# An antibody Fv at the strands and loops of a bacterial transposase

The starting design was an antibody Fv that sat with its heavy chain (HC) and light chain (LC) against a patch of strands and loops on a bacterial transposase. All structures and binding effects here were computed, and none was measured.

Target sequence: MALIVYNRENSRPQEVTYKGKRTINLDSRGTVYLSKTMSIELGILGGGRVNFAHDDETGDWYICRADNSEGFIVWKDKRCARFSAGFIVQRLMRQAKVERKSVQFMMARMPVEIGGVAYYKILLSNPILR

Starting design: VH: QVQLVQSGAEVKKPGASVKVSCKAFGYTFTNYVMHWVRQAPGQGLEWVGWIYPNNGKTKYAQKFQGRVTMTRDTSISTAYMELSRLRSDDTAVYYCARKDVFAIPGGLDVWGQGTMVTVSS VL: DIQMTQSPSSVSASVGDRVTIACRASQDIDSYLNWYQQRPGKAPQLLIYAADRLESGVPSRFSGSGSGTDFTLTINSLQPEDFATYYCQQSLRSPYTFGGGTKLEIK

Structure prediction before any mutation:
Amino acid sequence: MALIVYNRENSRPQEVTYKGKRTINLDSRGTVYLSKTMSIELGILGGGRVNFAHDDETGDWYICRADNSEGFIVWKDKRCARFSAGFIVQRLMRQAKVERKSVQFMMARMPVEIGGVAYYKILLSNPILR
Amino acid sequence: QVQLVQSGAEVKKPGASVKVSCKAFGYTFTNYVMHWVRQAPGQGLEWVGWIYPNNGKTKYAQKFQGRVTMTRDTSISTAYMELSRLRSDDTAVYYCARKDVFAIPGGLDVWGQGTMVTVSS
Amino acid sequence: DIQMTQSPSSVSASVGDRVTIACRASQDIDSYLNWYQQRPGKAPQLLIYAADRLESGVPSRFSGSGSGTDFTLTINSLQPEDFATYYCQQSLRSPYTFGGGTKLEIK
């Protein structure tokens, strides 16, 4: 039997990996809810700002963290990031042909990086209706 | 018309530094991330790093970290790559190439003509 | 780091042939894969971005396919100007690594 001696240098917490699903929920009131995993990966769980990006040729939509004053203001919530984006919610739900009060989409597992900014694709092809 | 024009060929000794310039024409310089890519004679392409001229942020491949510095001068639409403590295996053609920050997805759509850097004793 | 592996490293073909070049990523890169053509003595040129989208001005005989980790560049009806080296590149995140290249030579 071998004993492992732990000290301050070899007992640091391992890097936290967030294994939960990456989702975005939209409701007909124009509210956006990001799952806890998505909120942590964007760095907005305690608040902050987000932007949306849209590729007009493919119809793909992305979300990213905004570091300027022009982004959507994220409400403080320890469980998940949420914010109001009525115009964007209407466009997303219309594009996905969702007629219900709410919808959930999965987010791409990995972001694409451009100039140091991480963009997460919203997977609009497979809406999860509840 | 859109183009990237690079500085001329350089011959250096080991231990020296080289600074390559890349001047942009015909587009809004701050709307594109500038990448640097090198190619040793007879070899493939190797990504060196990027600089975003809008804010001067950079990212370098690990093997160049500590030896490469990328800068820009937005007033003359010019990006620079400086590589220090040169070794013979740094002999390569060095390219600048641009990436539209508004293209998600997208590629390196315009390349400079390349700058040959030869490191020899 | 994401490693990009191309195969074959070289291929000989005749004008009019159909050629297929493979590229494999060491991890899932979705469709964030670019293809470049490099003629001897020239800078690379973007052919395809997002795995399957032709850059403006690229002939329709070029096509790309794949997602995840396995990607293919296809050249239908090979032309004399197509004899060059082809590189894939992942564009998901830094470092933006290239494949080792595939040299297409005249038979």

Numbering runs sequentially along each chain. HC Ile104 lay against target Tyr62, Ile114 and Tyr119, with HC Val101 also on Ile114, while HC Trp50 covered target Gly115 and Gly116. LC Leu92, Ser94 and Tyr96 hydrogen-bonded to target Glu113. LC Asp28, Asp30 and Arg53 formed salt bridges with target Arg109, Lys121 and Asp55, respectively.

## CDR-L3, CDR-H3 and neighbouring loops

Trial 1 put lysine in place of LC Arg93, and computed binding went down. The arginine, in CDR-L3, had only grazed target Glu113, yet the lysine variant could not be placed reliably. Positive charge alone was apparently not enough here.

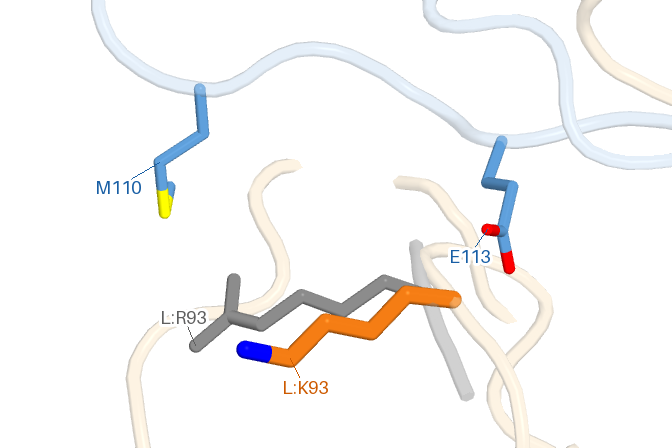
Lysine in place of LC Arg93 near target Met110 and Glu113, with the old side chain gray, the new one orange and target residues blue. In every panel, a dashed line is a polar contact in that particular model; only those that persist from model to model count as bonds in the text.

Trial 2 combined isoleucine in place of HC Val33, arginine in place of HC Ile104 and lysine in place of HC Pro105. The design was far less likely to bind, by the model, and had no dependable pose. Val33 had brushed target Gly115, and Pro105 target Asp55 and Tyr62. Putting a charge into Ile104's hydrophobic seat was a plausible cause, though this trial could not separate the swaps.

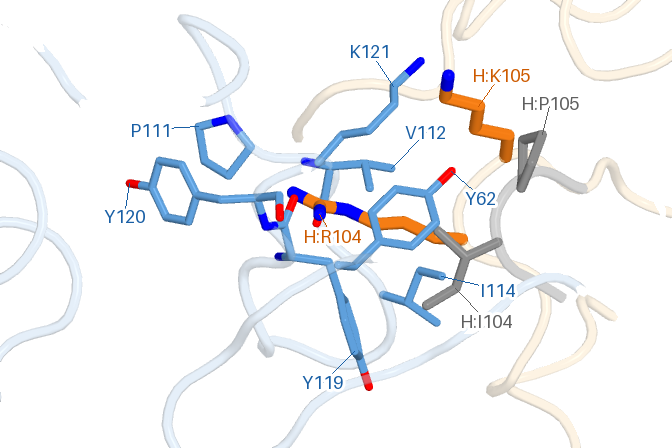
Arginine in place of HC Ile104 and lysine in place of HC Pro105, overlaid on the earlier pose near target Tyr62, Ile114 and Tyr119.

In trial 3, threonine in place of LC Ser31 left computed binding about the same. Neither residue made steady contact from this CDR-L1 position, so the extra methyl group presumably had nothing to meet. The starting design remained the baseline.

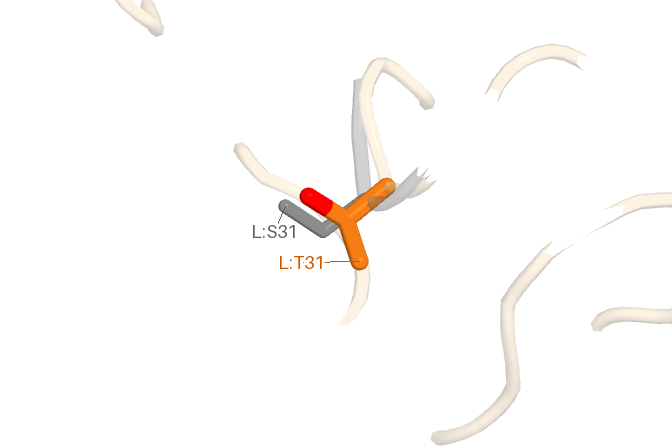
Threonine in place of LC Ser31, with no target residue close enough to draw.

Trial 4 set lysine in place of HC Ala103, and computed binding went up, making this the baseline. Like the alanine, the lysine only skimmed target Ile114, but neighbouring HC Ile104 gained contact with target Ala53. CDR-H3 may have settled differently; the lysine's own contacts did not explain the gain.

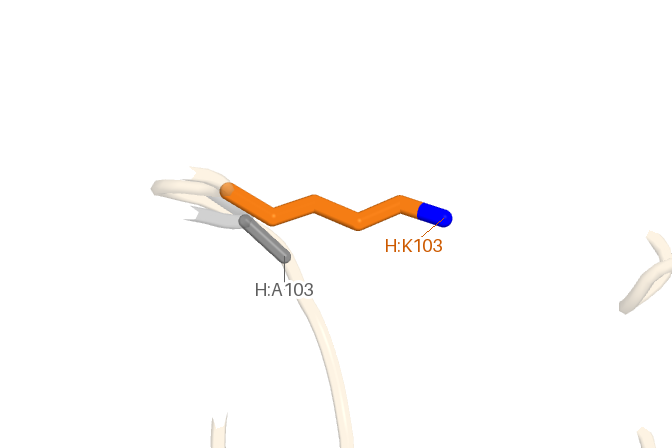
Lysine in place of HC Ala103, with no target residue within drawing range.

Trial 5, histidine in place of LC Arg93, made the design far less likely to bind, by the model. The arginine's faint contact with target Glu113 gave way to an uncertain pose. Histidine is shorter and mostly neutral, but so little contact could not account for so large a loss.

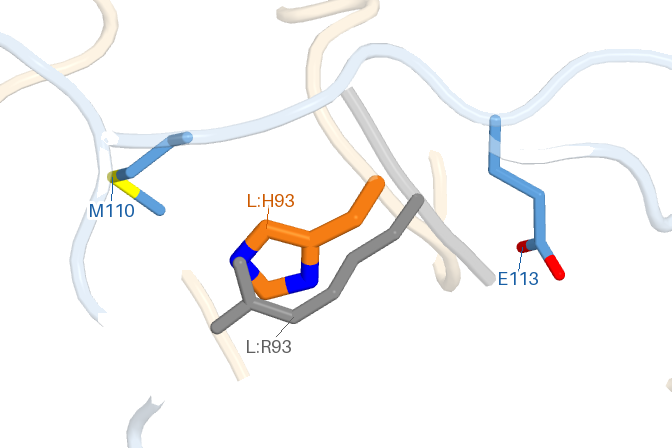
Histidine in place of LC Arg93, beside target Met110 and Glu113.

Trial 6 tested arginine in place of HC Ile104 alone, and computed binding fell steeply. The isoleucine had nestled among target Ala53, Tyr62, Ile114 and Tyr119, whereas the variant found no convincing position. This largely nonpolar surface probably could not compensate for stripping water from a long, charged side chain. The trial 4 design stayed the baseline.

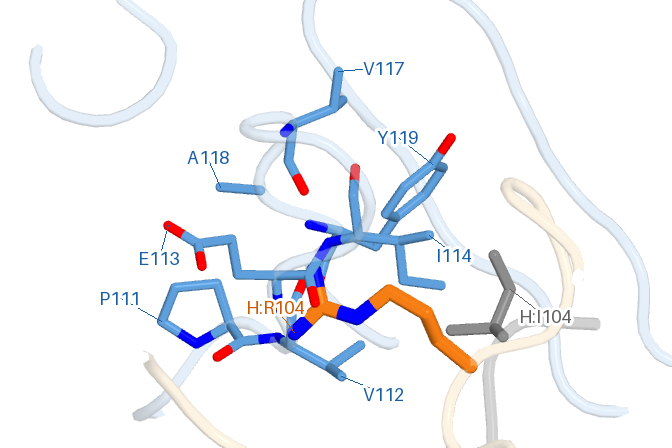
Arginine in place of HC Ile104, overlaid on the earlier pose near target Val112, Ile114 and Tyr119.

## Around target Asp55 and Val112, and CDR-H2

Trial 7 brought alanine in place of HC Pro105, lysine in place of LC Arg53 and isoleucine in place of LC Leu92. The result was more likely to bind, by the model, and all three swaps were carried forward. Where proline had only brushed target Asp55 and Tyr62, alanine made a backbone hydrogen bond to Asp55, plausibly through the amide hydrogen that proline lacks.

LC Lys53 stayed against target Thr58 but lacked the arginine's salt bridge to Asp55. LC Ile92 kept the contact with target Val112 and the backbone bond to Glu113, while letting go of Met110. Elsewhere, HC Lys103 gained a salt bridge to target Glu57 and LC Tyr32 a hydrogen bond to target Tyr62, while HC Ile104 left target Ala53 and LC Asp28 left target Met110. No single swap could be credited.

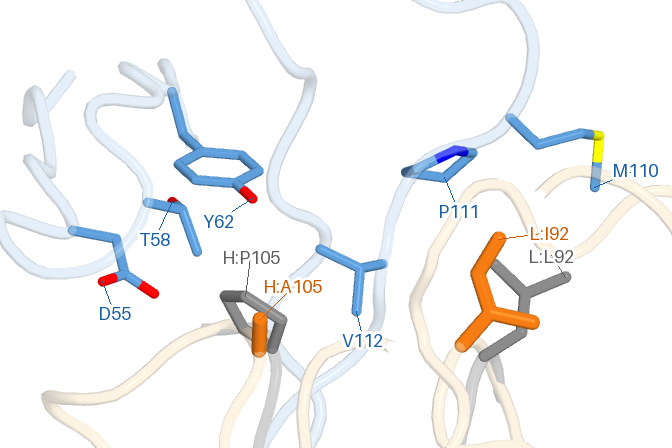
Isoleucine in place of LC Leu92 and alanine in place of HC Pro105, with target Asp55, Tyr62, Met110 and Val112.

With leucine in place of HC Pro53 in trial 8, computed binding rose, and the swap joined the baseline. Neither residue held any steady contact with the target. Removing proline may have relaxed CDR-H2, but the contacts offered no explanation.

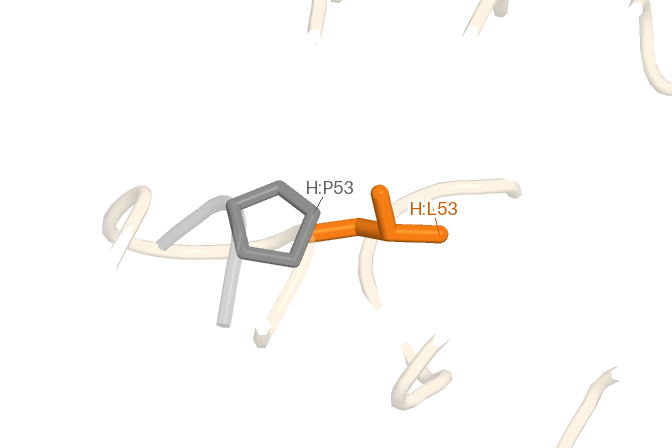
Leucine in place of HC Pro53, with no target residue near enough to show.

Trial 10's predecessor position aside, trial 9 introduced threonine in place of HC Trp50, arginine in place of HC Ala105 and lysine in place of LC Arg93. Computed binding dropped sharply, and no reliable pose emerged. Threonine could hardly match tryptophan's broad cover of target Gly115 and Gly116, and arginine may have crowded the backbone bond to target Asp55. The LC swap had also been unfavorable alone, so the blame could not be divided.

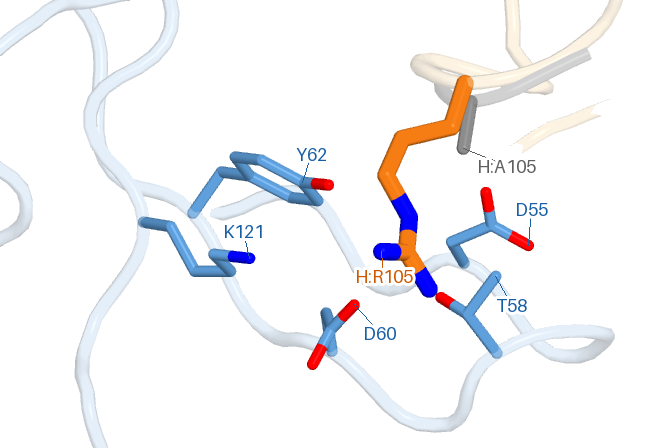
Arginine in place of HC Ala105, overlaid on the earlier pose near target Asp55, Asp60 and Tyr62.

Trial 10 restored arginine in place of LC Lys53, leaving the design about as likely to bind, by the model. In the baseline, lysine only skirted target Glu57 and Thr58; arginine rested on Thr58 and hydrogen-bonded to the Glu57 backbone. Either basic residue seemed acceptable beside this loop, and lysine was retained.

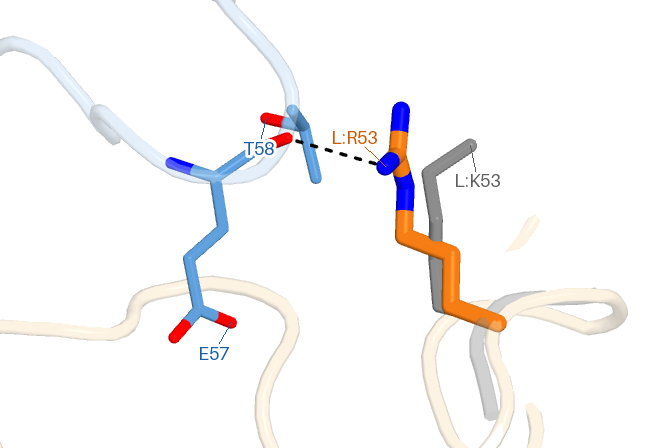
Arginine in place of LC Lys53, next to target Glu57 and Thr58.

In trial 11, tyrosine in place of LC Ile92 lowered computed binding. It preserved the contact with target Val112 and the backbone bond to Glu113, reached Met110 and Pro111, and hydrogen-bonded to the Met110 backbone. These added contacts did not explain the decline, though fitting the bulky ring may have carried a cost. Isoleucine stayed.

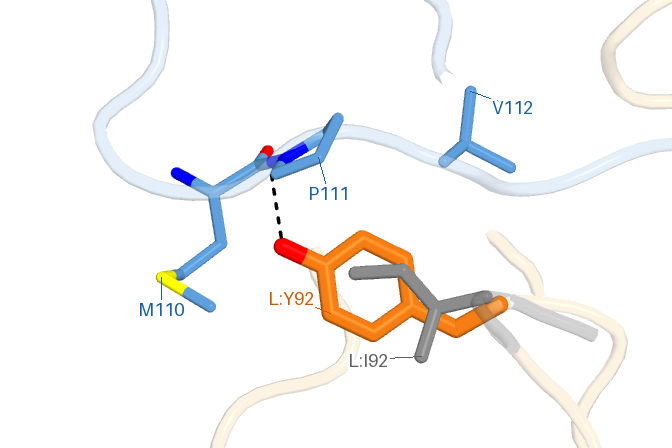
Tyrosine in place of LC Ile92, with target Met110, Pro111 and Val112.

## Along the target surface from Met110 to Lys121

Trial 12 placed tyrosine in place of HC Lys103, serine in place of LC Tyr32 and tyrosine in place of LC Arg93. By the model, this variant was far less likely to bind. HC Tyr103 still leaned on target Glu57 but could not form the salt bridge. LC Ser32 lost the hydrogen bond to target Tyr62 and scarcely reached Val112. LC Tyr93 and Ile92 both settled against target Met110, apparently without offsetting the combined losses.

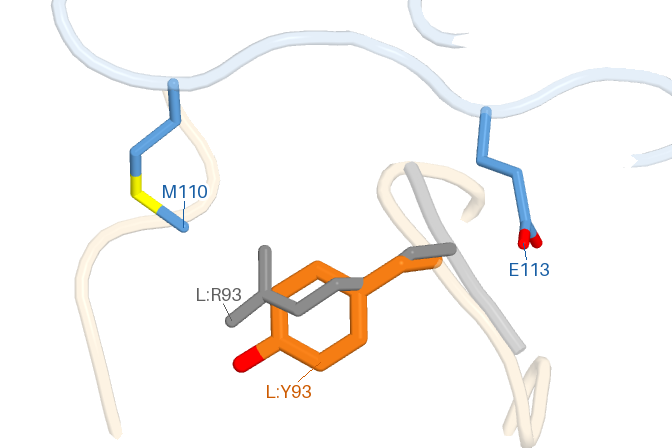
Tyrosine in place of LC Arg93, near target Met110 and Glu113.

Trial 13 used phenylalanine in place of HC Tyr52, histidine in place of HC Ile104 and valine in place of LC Arg93, and computed binding went far down. HC Phe52 grazed target Gly115 as tyrosine had. HC His104 kept isoleucine's backbone bond to target Asp55 and its contacts with Tyr62, Val112, Ile114 and Tyr119. LC Val93 brushed target Glu113 but no longer Met110, which LC Ile92 picked up. HC Ala105 lost its bond to target Asp55. That loss, histidine's polarity or the missing arginine could each have contributed.

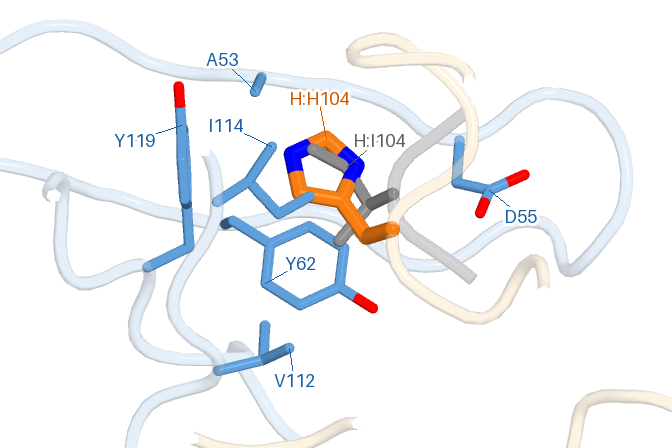
Histidine in place of HC Ile104, among target Asp55, Tyr62, Val112, Ile114 and Tyr119.

Trial 14 joined arginine in place of HC Ile104, threonine in place of LC Arg93 and lysine in place of LC Ser94. Computed binding fell a long way, and the pose became uncertain. The HC swap had already been damaging alone, and replacing the serine removed a hydroxyl suited to bonding with target Glu113.

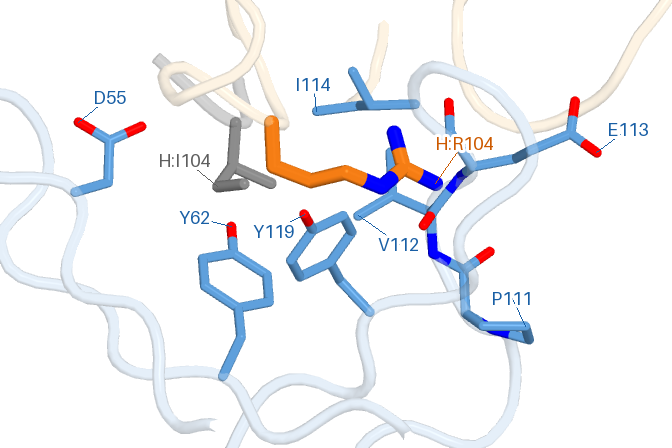
Arginine in place of HC Ile104, overlaid on the earlier pose near target Asp55, Tyr62, Ile114 and Tyr119.

Trial 15 put arginine in place of both LC Asp28 and LC Asp30, and leucine in place of LC Arg93. The design was much less likely to bind, by the model, and could not be positioned with confidence. Asp28 no longer had a steady partner, but Asp30 had paired with target Lys121, so reversing its charge may have turned attraction into repulsion. Its share of the loss was not isolated.

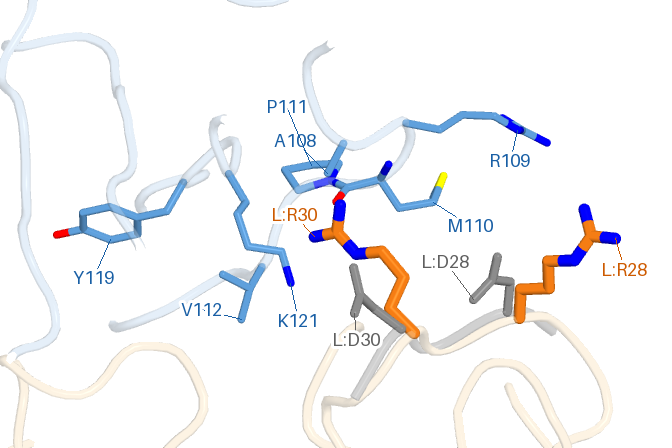
Arginine in place of LC Asp28 and LC Asp30, overlaid on the earlier pose near target Arg109, Met110 and Lys121.

## The interface as a whole

The best design was the baseline from trial 8, carrying HC Leu53, Lys103 and Ala105 with LC Lys53 and Ile92. It was far more likely to bind than the start, by the model, and its interface was predicted with moderate confidence.

Final design: VH: QVQLVQSGAEVKKPGASVKVSCKAFGYTFTNYVMHWVRQAPGQGLEWVGWIYLNNGKTKYAQKFQGRVTMTRDTSISTAYMELSRLRSDDTAVYYCARKDVFKIAGGLDVWGQGTMVTVSS VL: DIQMTQSPSSVSASVGDRVTIACRASQDIDSYLNWYQQRPGKAPQLLIYAADKLESGVPSRFSGSGSGTDFTLTINSLQPEDFATYYCQQSIRSPYTFGGGTKLEIK

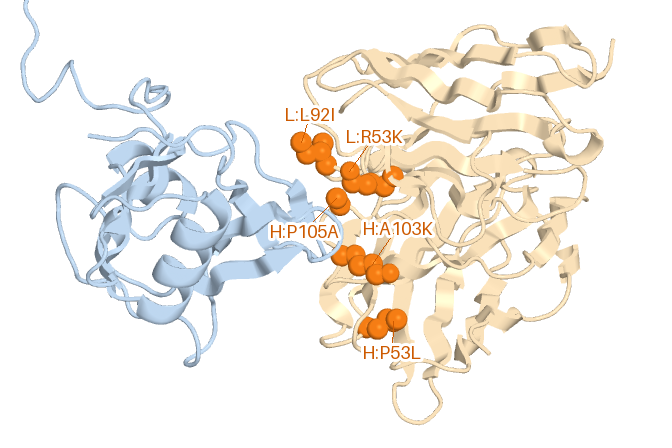
The whole final complex, with the target pale blue, the binder pale orange and side chains that differ from the start as orange spheres.

The predictions favored a nonpolar centre: isoleucine at HC 104 against target Tyr62, Val112, Ile114 and Tyr119, accompanied by HC Val101 on target Ile114 and HC Trp50 over the target's glycine loop. Beside it, they favored a combination of lysine at HC 103 for target Glu57, a small residue at HC 105 with its backbone available to target Asp55, and an aliphatic residue at LC 92 on target Val112. Leucine was preferred to proline at HC 53, despite making no steady contact.

The favored polar rim kept LC Asp30 opposite target Lys121, with hydroxyl groups from LC Tyr32 to target Tyr62, LC Tyr49 to target Glu57, and LC Ser94 and Tyr96 to target Glu113. The predictions argued against arginine at HC 104, tyrosine at LC 92 and, less directly, charge reversal in CDR-L1. They also favored keeping LC Arg93: although it hardly met the target, computed binding went down in every variant that replaced it.